# A nanobody at the helical face of an anti-sigma factor antagonist

A phenylalanine projects from a helix of the anti-sigma factor antagonist of Bacteroidales bacterium, with leucines nearby and polar residues at the margins. This patch is the site for a nanobody design. Every structure and outcome described here comes from a predictive model, and no binding has been measured.

Target sequence: MISINKRDRIDIISINSDRIDALTAENLKNEIARVLNKTHPMVILNLEGVYYIDSTGFGCLLTAYKTARDNYGVLKFACSETKVSESFHILNLNTVFEIFENLEDCIRSFSI

Starting nanobody: EVQLVESGGGLVQAGGSLRLSCVASGITSSDDLMAWYRQPPGNERDWVATIIMDWTPYADSVKGRFTVSRDNAKNTLYLQMNSLEPEDTATYYCWDFEGFIWGQGTLVTVSS

In silico complex, binder last:
């Protein structure tokens, strides 16, 4: 369900689906949790190509965010899709999550 | 199709309390994402609060005075407003993620 690429200490998770919904969210949540289950995880969830996220899908993202924080790590999001990005803004989640317009900007944000 | 109806607005004295309701018709999930906004007369619509799962962030201007709750059996989102101030005068709107829509609004007027 996911693809993982490493860039230095950053795990970059890509979603092998154009949707995160009730049908896929539980499995996706478990796969992401395995990546986050370590000390000081540094993870990007790359949502490029994901055009639809339902309520259960957003719950999955929130769970992942909390898990990263609980493990003293960092989870950031790369999201370029307009409707998904608009939902982040209307829910005011852009003040909670670190969201970047593209993967390159998100990777650069980890620089000292 | 999801439809939203806000109610419970009215005239209240400063220091008073009011409870707003937002009834969502149409079948929605129990994990649905919703938000409260308000639009003061002649001003832009301001974010008030969001509910996502068990997490409810609030705008700083209403923290400690306003409480969001949900009754899933009635598909109803509530906004309990305490210690009301004249600056809380606005039309209050709910927004629903599944329907991607706003309600019609309910007017709250707080007199001094």
């Amino acid at each position: 369900m996911i693809s993982i690429n490493k860039r230095d200490r950053i795990d970059i998770i890509s979603i092998n689906s154009d949707r995160i919904d009730a049908l896929t969210a539980e499995n996706l949540k478990n796969e992401i949790a395995r990546v986050l289950n370590k000390t000081h995880p540094m993870v990007i969830l790359n949502l490029e190509g994901v055009y639809y996220i339902d309520s259960t899908g957003f719950g999955c993202l929130l769970t992942a965010y909390k898990t990263a924080r609980d493990n003293y790590g960092v989870l950031k999001f790369a999201c370029s899709e307009t409707k998904v990005s608009e939902s982040f803004h209307i829910l005011n989640l852009n003040t909670v999550f670190e969201i970047f317009e593209n993967l390159e900007d998100c990777i650069r944000s980890f620089s000292i | 199709e999801v439809q939203l109806v806000e109610s419970g607005g009215g005239l209240v004295q400063a220091g008073g309390s009011l409870r707003l309701s937002c009834v969502a018709s149409g079948i929605t999930s129990s994990d649905d994402l919703m938000a409260w906004y308000r639009q003061p007369p002649g001003n832009e619509r301001d974010w008030v609060a969001t509910i996502i799962m068990d997490w409810t962030p609030y705008a700083d201007s209403v923290k400690g005075r306003f409480t969001v709750s949900r009754d899933n059996a009635k598909n109803t989102l509530y906004l309990q407003m305490n210690s009301l101030e004249p600056e809380d005068t606005a039309t209050y709107y709910c927004w629903d993620f599944e329907g991607f829509i706003w309600g019609q609004g309910t007017l709250v007027t707080v007199s001094s």

Numbering runs sequentially along each chain rather than following an antibody scheme. The phenylalanine is the target's Phe58, approached by all three of the nanobody's binding loops, CDR1 to CDR3. Each round edits the current lead, initially the starting design, and is compared with it.

## CDR3 beside the target's Glu86

Round 1 makes the CDR3 edit Phe100Met, which ranks lower. The original ring rests against the target's Glu86 and Ile90, whereas the methionine variant cannot be placed reliably. In this design, a flexible chain may fit that surface less well than a flat ring.

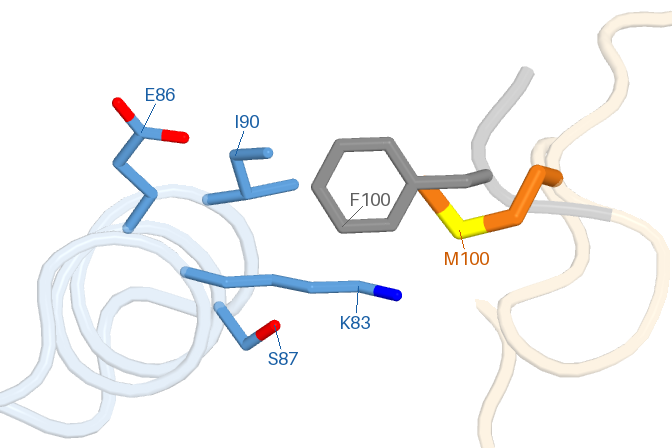
Phe100Met near the target's Glu86 and Ile90, with the old side chain gray, the new one orange and target residues blue. Each close-up shows one of several predicted models, with close polar atoms joined by dashes; the text counts only contacts that most of the models share.

In round 2, Phe100Tyr leaves the score essentially unchanged. Tyrosine keeps the contact with the target's Ile90 and hydrogen-bonds to its Glu86, a bond that may only repay the cost of displacing water. Phe100 stays.

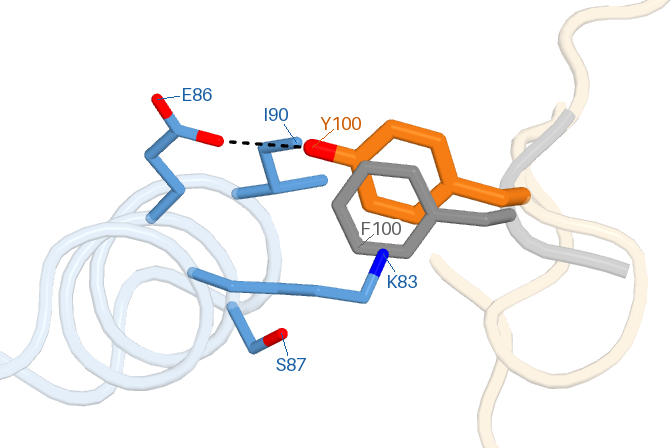
Phe100Tyr beside the target's Glu86 and Ile90.

## CDR1 and CDR2 along the target's Ser55 helix

Round 3 pairs Asp31Asn in CDR1 with Met53Leu in CDR2, and the result is far superior by the score. Position 31 loses its charge and its faint contact with the target's Ser55. Leu53 lies against that serine, whereas methionine lay against the target's Gly59. The binder's Phe97 also moves from the target's Asp54 to its Tyr52, while the binder's Leu33 picks up that aspartate. Neither edit can be credited alone, and both enter the current lead.

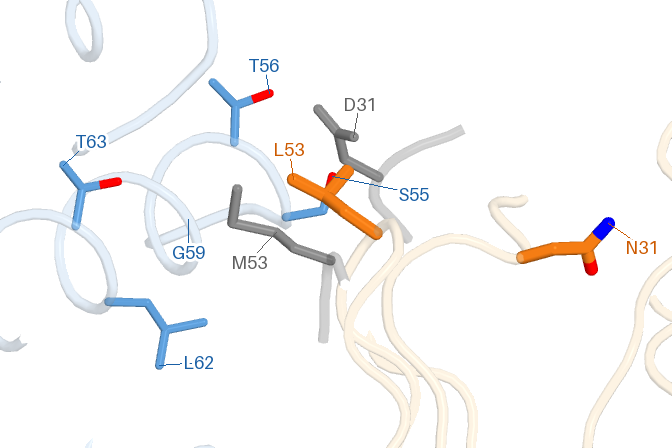
Met53Leu and Asp31Asn, with the target's Ser55, Thr56 and Gly59.

Ser30Asp, the CDR1 edit of round 4, ranks far lower. Neither side chain makes lasting contact with the target, so the contacts leave this loss unexplained.

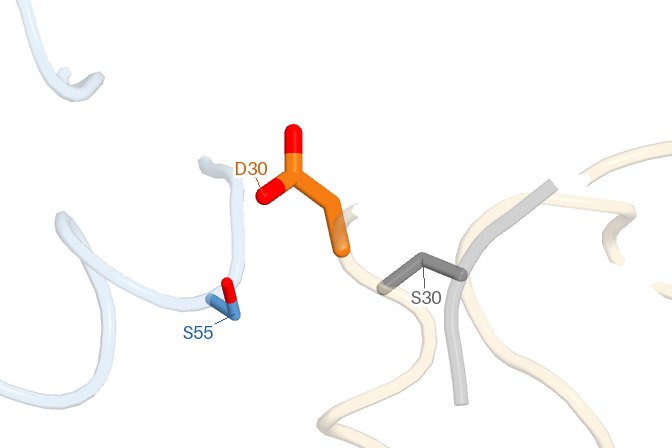
Ser30Asp, with the target's Ser55.

With Leu33Ala in CDR1 and Leu53Ile in CDR2, round 5 is much less likely to bind, by the model. The binder's Leu33 had covered the target's Asp54, Ser55, Phe58 and Leu91, and its Leu53 had met the same serine. Shortening one side chain and moving the branch of the other leaves no dependable placement, and this round cannot separate their effects.

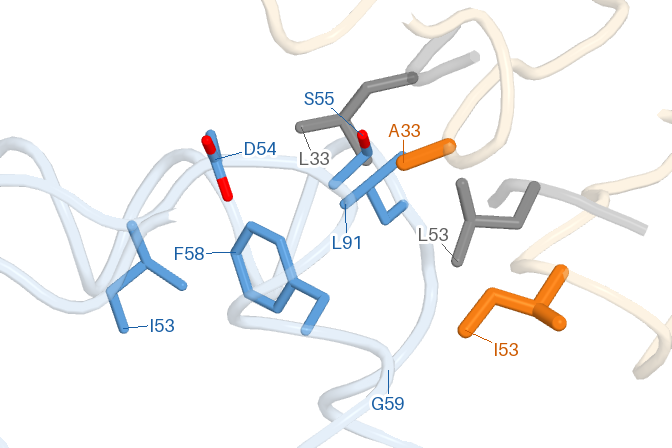
Leu33Ala and Leu53Ile, with the target's Asp54, Ser55, Phe58 and Leu91.

Round 6 combines Trp55Val in CDR2 with Phe100His in CDR3 and proves far inferior by the score. Tryptophan spans the target's Leu62 and Leu93, but valine reaches only Leu62. Histidine gives up the contacts that Phe100 now makes with the target's Lys83 and Glu86, and the nanobody shifts. Lost nonpolar cover at either position could be responsible.

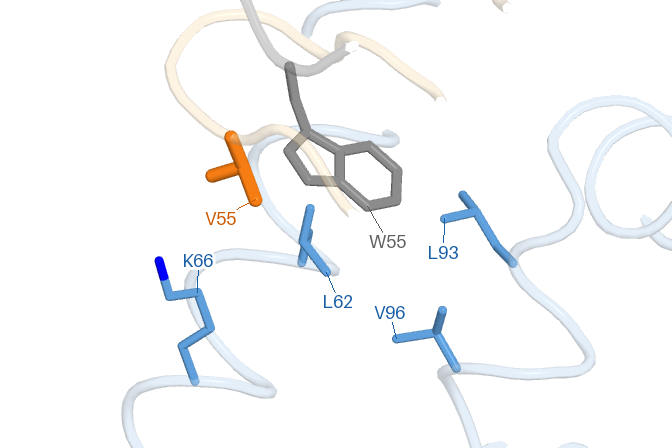
Trp55Val beside the target's Leu62, Leu93 and Val96.

Leu33Ala alone, in round 7, ranks much lower. Alanine still touches the target's Leu91 but no longer its Asp54, Ser55 or Phe58. Neighboring binder residues find new contacts with the target's Ser55 and Thr56, apparently without replacing the leucine's bulk. This edit is therefore sufficient for a large loss like that of round 5.

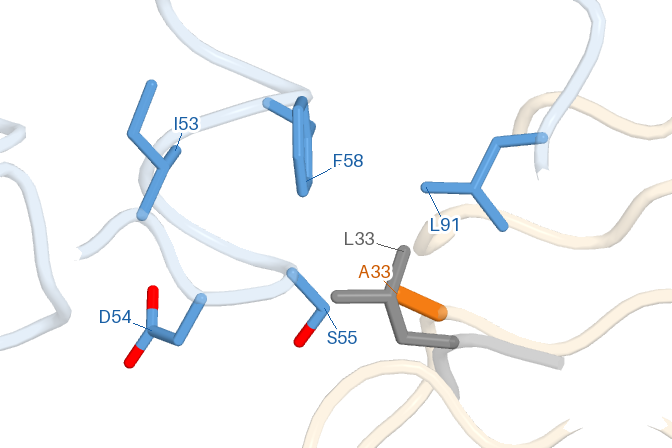
Leu33Ala, with the target's Ser55, Phe58 and Leu91.

Round 8 introduces Leu53Glu in CDR2, making binding much less likely by the model. Leucine sat against the target's Ser55, while glutamate only grazes its Ser55, Thr56 and Gly59. A carboxylate may be costly here because this stretch offers no positive partner.

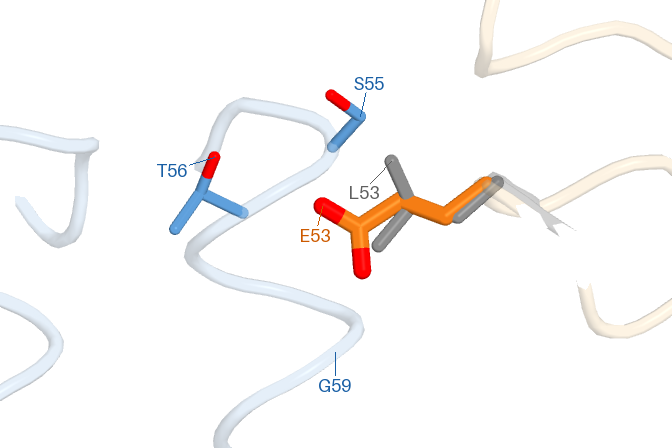
Leu53Glu near the target's Ser55, Thr56 and Gly59.

In round 9, Asp32Ser in CDR1 and Ile52Val in CDR2 together rank far lower. Serine turns a marginal contact with the target's Ser55 into a hydrogen bond. Valine, one carbon shorter than isoleucine, largely withdraws from the target's Phe58, Leu62 and Leu93. Looser nonpolar packing is a plausible cause, although the edits are not separated.

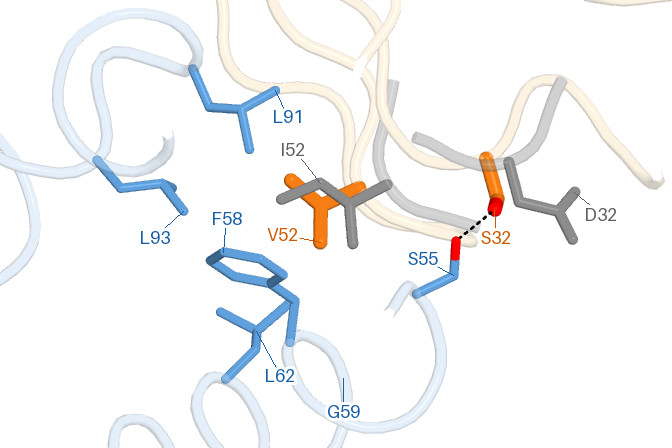
Ile52Val and Asp32Ser, with the target's Ser55, Phe58, Leu62 and Leu93.

## The loops around the target's Phe58

Round 10 brings Leu53Gly in CDR2 and Phe97Tyr in CDR3, and the variant is superior by the score. Glycine gives up most contact with the target's Ser55. Tyrosine keeps the ring's contacts with the target's Tyr52, Ile53 and Ser87, reaches its Phe58, and hydrogen-bonds to its Ile53 backbone. The binder's Glu98 also meets the target's Tyr52. Both edits join the current lead, with their separate contributions unresolved.

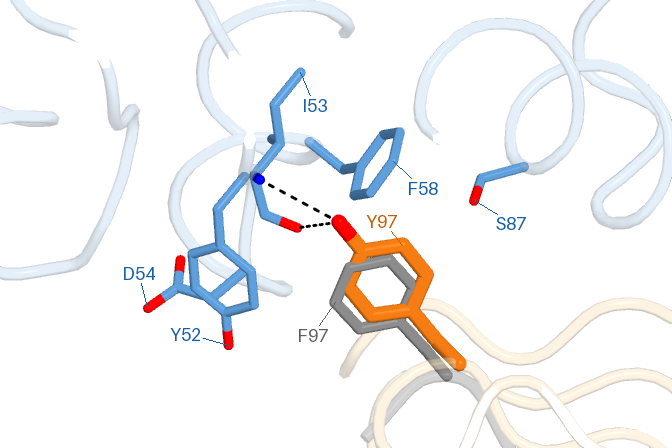
Phe97Tyr among the target's Tyr52, Ile53, Phe58 and Ser87.

Applied to this lead in round 11, Leu33Ala is far inferior by the score. The leucine had lain across the target's Asp54, Ser55 and Phe58, and without it the model finds no convincing arrangement. CDR1 again seems to need nonpolar bulk here.

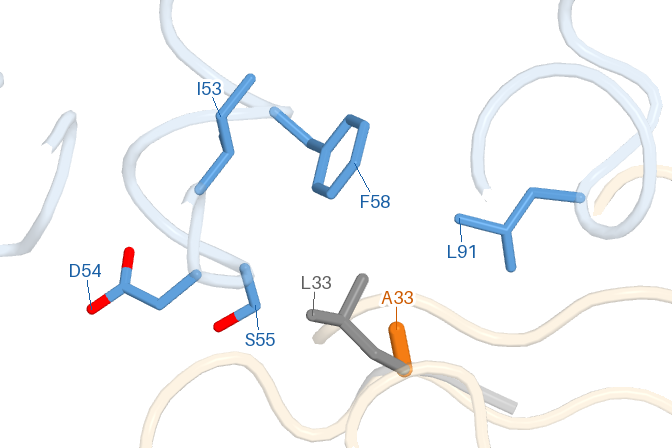
Leu33Ala laid onto the earlier design's pose, with the target's Asp54, Ser55 and Phe58.

Round 12 couples Leu33Ala with Phe100Ser in CDR3 and ranks lower. Alanine trades the leucine's contacts for a touch on the target's Leu91 and a backbone hydrogen bond to its Ser55. Serine leaves the target's Glu86 and only brushes its Lys83. The loss is milder than with Leu33Ala alone, for reasons the contacts do not make clear.

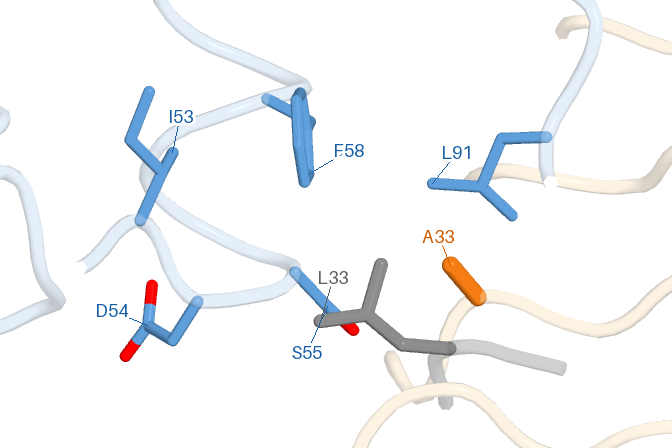
Leu33Ala near the target's Ser55, Phe58 and Leu91.

Ile51Val in CDR2, the edit of round 13, is about as likely to bind as the current lead, by the model. Both side chains make only glancing contact with the target's Leu91, so the missing carbon probably matters little. Ile51 is retained.

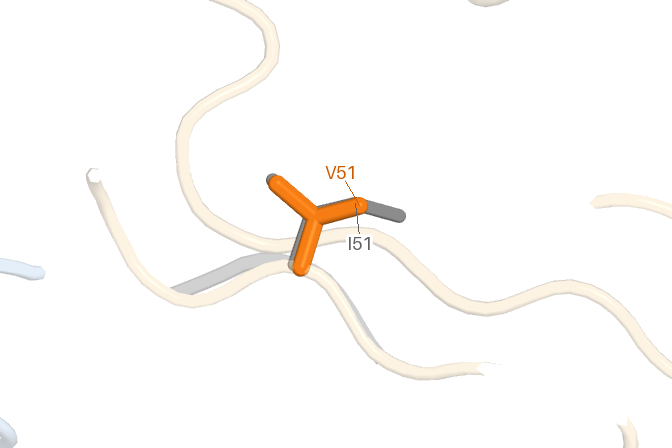
Ile51Val, with no target residue close enough to be drawn.

## The target's Tyr52 loop and neighboring helices

Round 14 makes the CDR3 edit Tyr97Trp, which is inferior by the score. Tryptophan preserves the hydrogen bond to the target's Ile53 backbone but exchanges contact with its Phe58 for Lys83. The binder's Glu98 also stops resting against the target's Tyr52. The larger ring may fit this corner awkwardly.

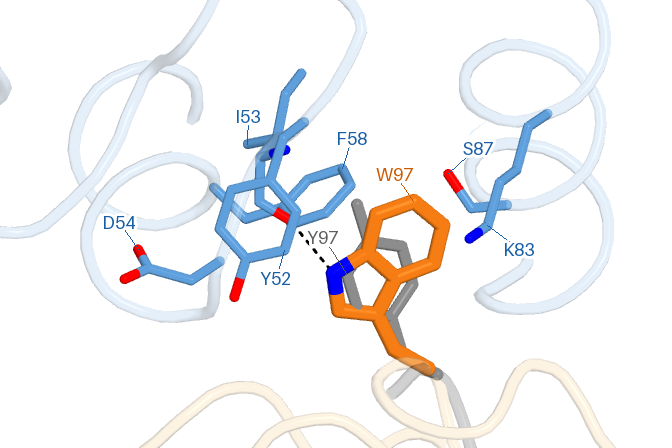
Tyr97Trp among the target's Tyr52, Ile53, Phe58 and Lys83.

Ile52Ser in CDR2 and Glu98Phe in CDR3 make round 15 much less likely to bind, by the model. Isoleucine had contacted the target's Phe58 and Leu93, and glutamate had hydrogen-bonded to its Tyr52. The variant has no trustworthy placement. Either edit could be responsible, since serine is small and polar for a greasy surface and phenylalanine cannot make glutamate's bond.

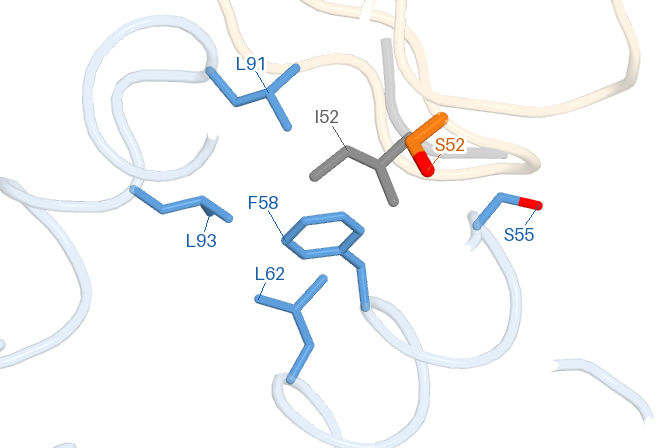
Ile52Ser laid onto the earlier design's pose, with the target's Phe58, Leu62 and Leu93.

Round 16 changes CDR3 with Tyr97Phe and Phe100Leu, and the pair ranks far lower. The edits remove the hydroxyl from a residue bonded to the target's Ile53 backbone, along with the ring beside its Lys83 and Glu86. The modelled complex is too uncertain to assign new contacts.

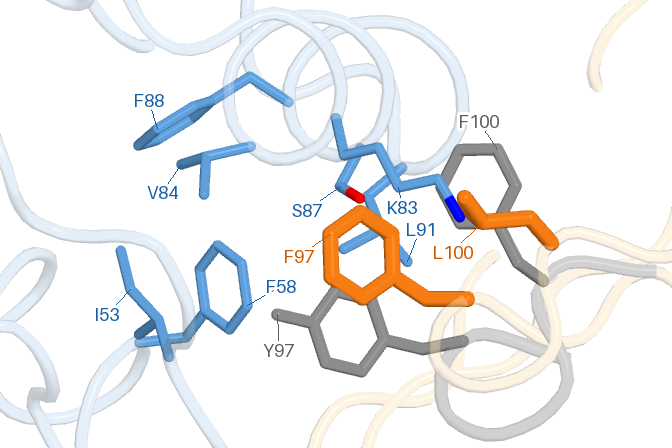
Tyr97Phe and Phe100Leu laid onto the earlier design's pose, with the target's Ile53, Phe58, Lys83 and Ser87.

On its own in round 17, Tyr97Phe is inferior by the score. The ring keeps the target's Tyr52 and Ser87 but loses its Phe58 and Ile53, including the backbone hydrogen bond. This suggests that the hydroxyl helped in round 10, and that Leu100 deepened the loss in round 16.

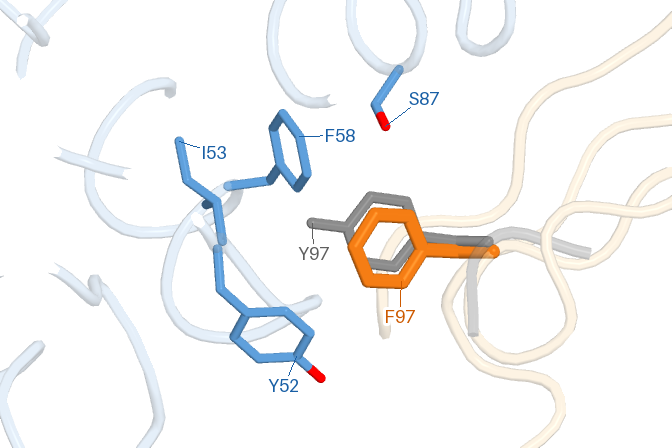
Tyr97Phe beside the target's Tyr52, Ile53, Phe58 and Ser87.

With Tyr97Asn, round 18 ranks higher. Asparagine surrenders the ring's packing, yet keeps the hydrogen bond to the target's Ile53 backbone and adds one to its Ser87. The binder's Glu98 lets go of the target's Tyr52. An amide can both donate and accept hydrogen bonds, and this corner seems to prefer such a compact bridge to aromatic bulk. Asn97 enters the current lead.

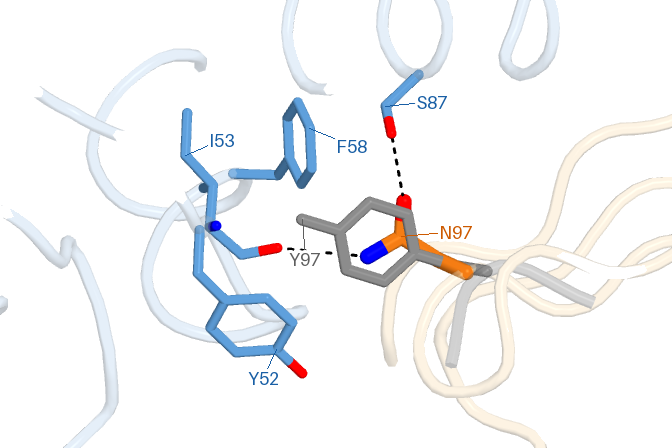
Tyr97Asn with the target's Ile53, Phe58 and Ser87.

## CDR2 at the target's Leu91

In round 19, Thr50Ile in CDR2 is far inferior by the score. Threonine both touches the target's Leu91 and hydrogen-bonds to its backbone. Isoleucine contacts that leucine and the target's Asn92 but cannot make the bond. The binder's Ile52 also leaves the target's Phe58, and its Trp55 leaves the target's Leu62 and Leu93, so the hydroxyl may help hold CDR2 in register.

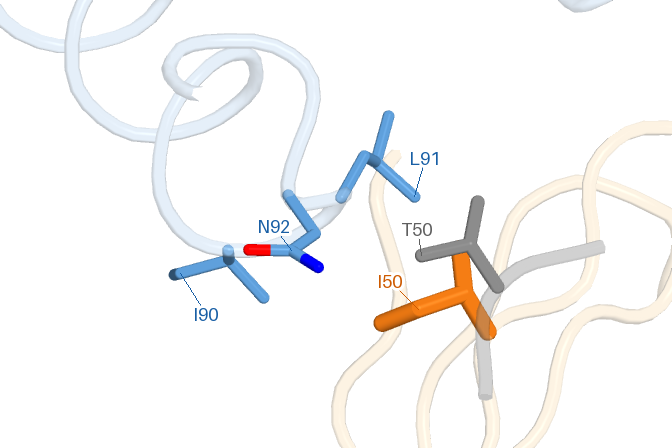
Thr50Ile beside the target's Ile90, Leu91 and Asn92.

## The whole interface

The best design overall comes from round 18 and differs from the start by Asp31Asn, Met53Gly and Phe97Asn. It ranks far higher than the starting nanobody, and its interface is predicted with confidence.

Final nanobody: EVQLVESGGGLVQAGGSLRLSCVASGITSSNDLMAWYRQPPGNERDWVATIIGDWTPYADSVKGRFTVSRDNAKNTLYLQMNSLEPEDTATYYCWDNEGFIWGQGTLVTVSS

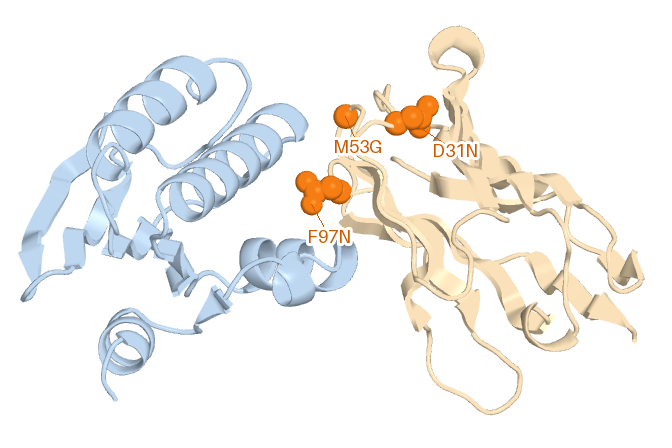
The final complex, with the target pale blue, the binder pale orange and the side chains that differ from the start as orange spheres.

The predictions favor a filled nonpolar center over the target's Phe58, Leu62, Leu91 and Leu93. The binder's Leu33 is the best-supported part of it, while the case for Ile52 and Trp55 rests on paired edits. The binder's Tyr37, Trp47, Trp95 and Trp102 line the target's Ile90 to Asn92 stretch but remain untested.

Around that center, the model favors short polar side chains that reach the target's backbone: the binder's Thr50 to the target's Leu91, and its Asn97 to the target's Ile53 as well as Ser87. At binder position 100, phenylalanine and tyrosine serve about equally, and position 51 tolerates valine. The predictions argue against alanine at binder position 33, isoleucine at 50, aspartate at 30, glutamate at 53, methionine at 100, and phenylalanine or tryptophan at 97.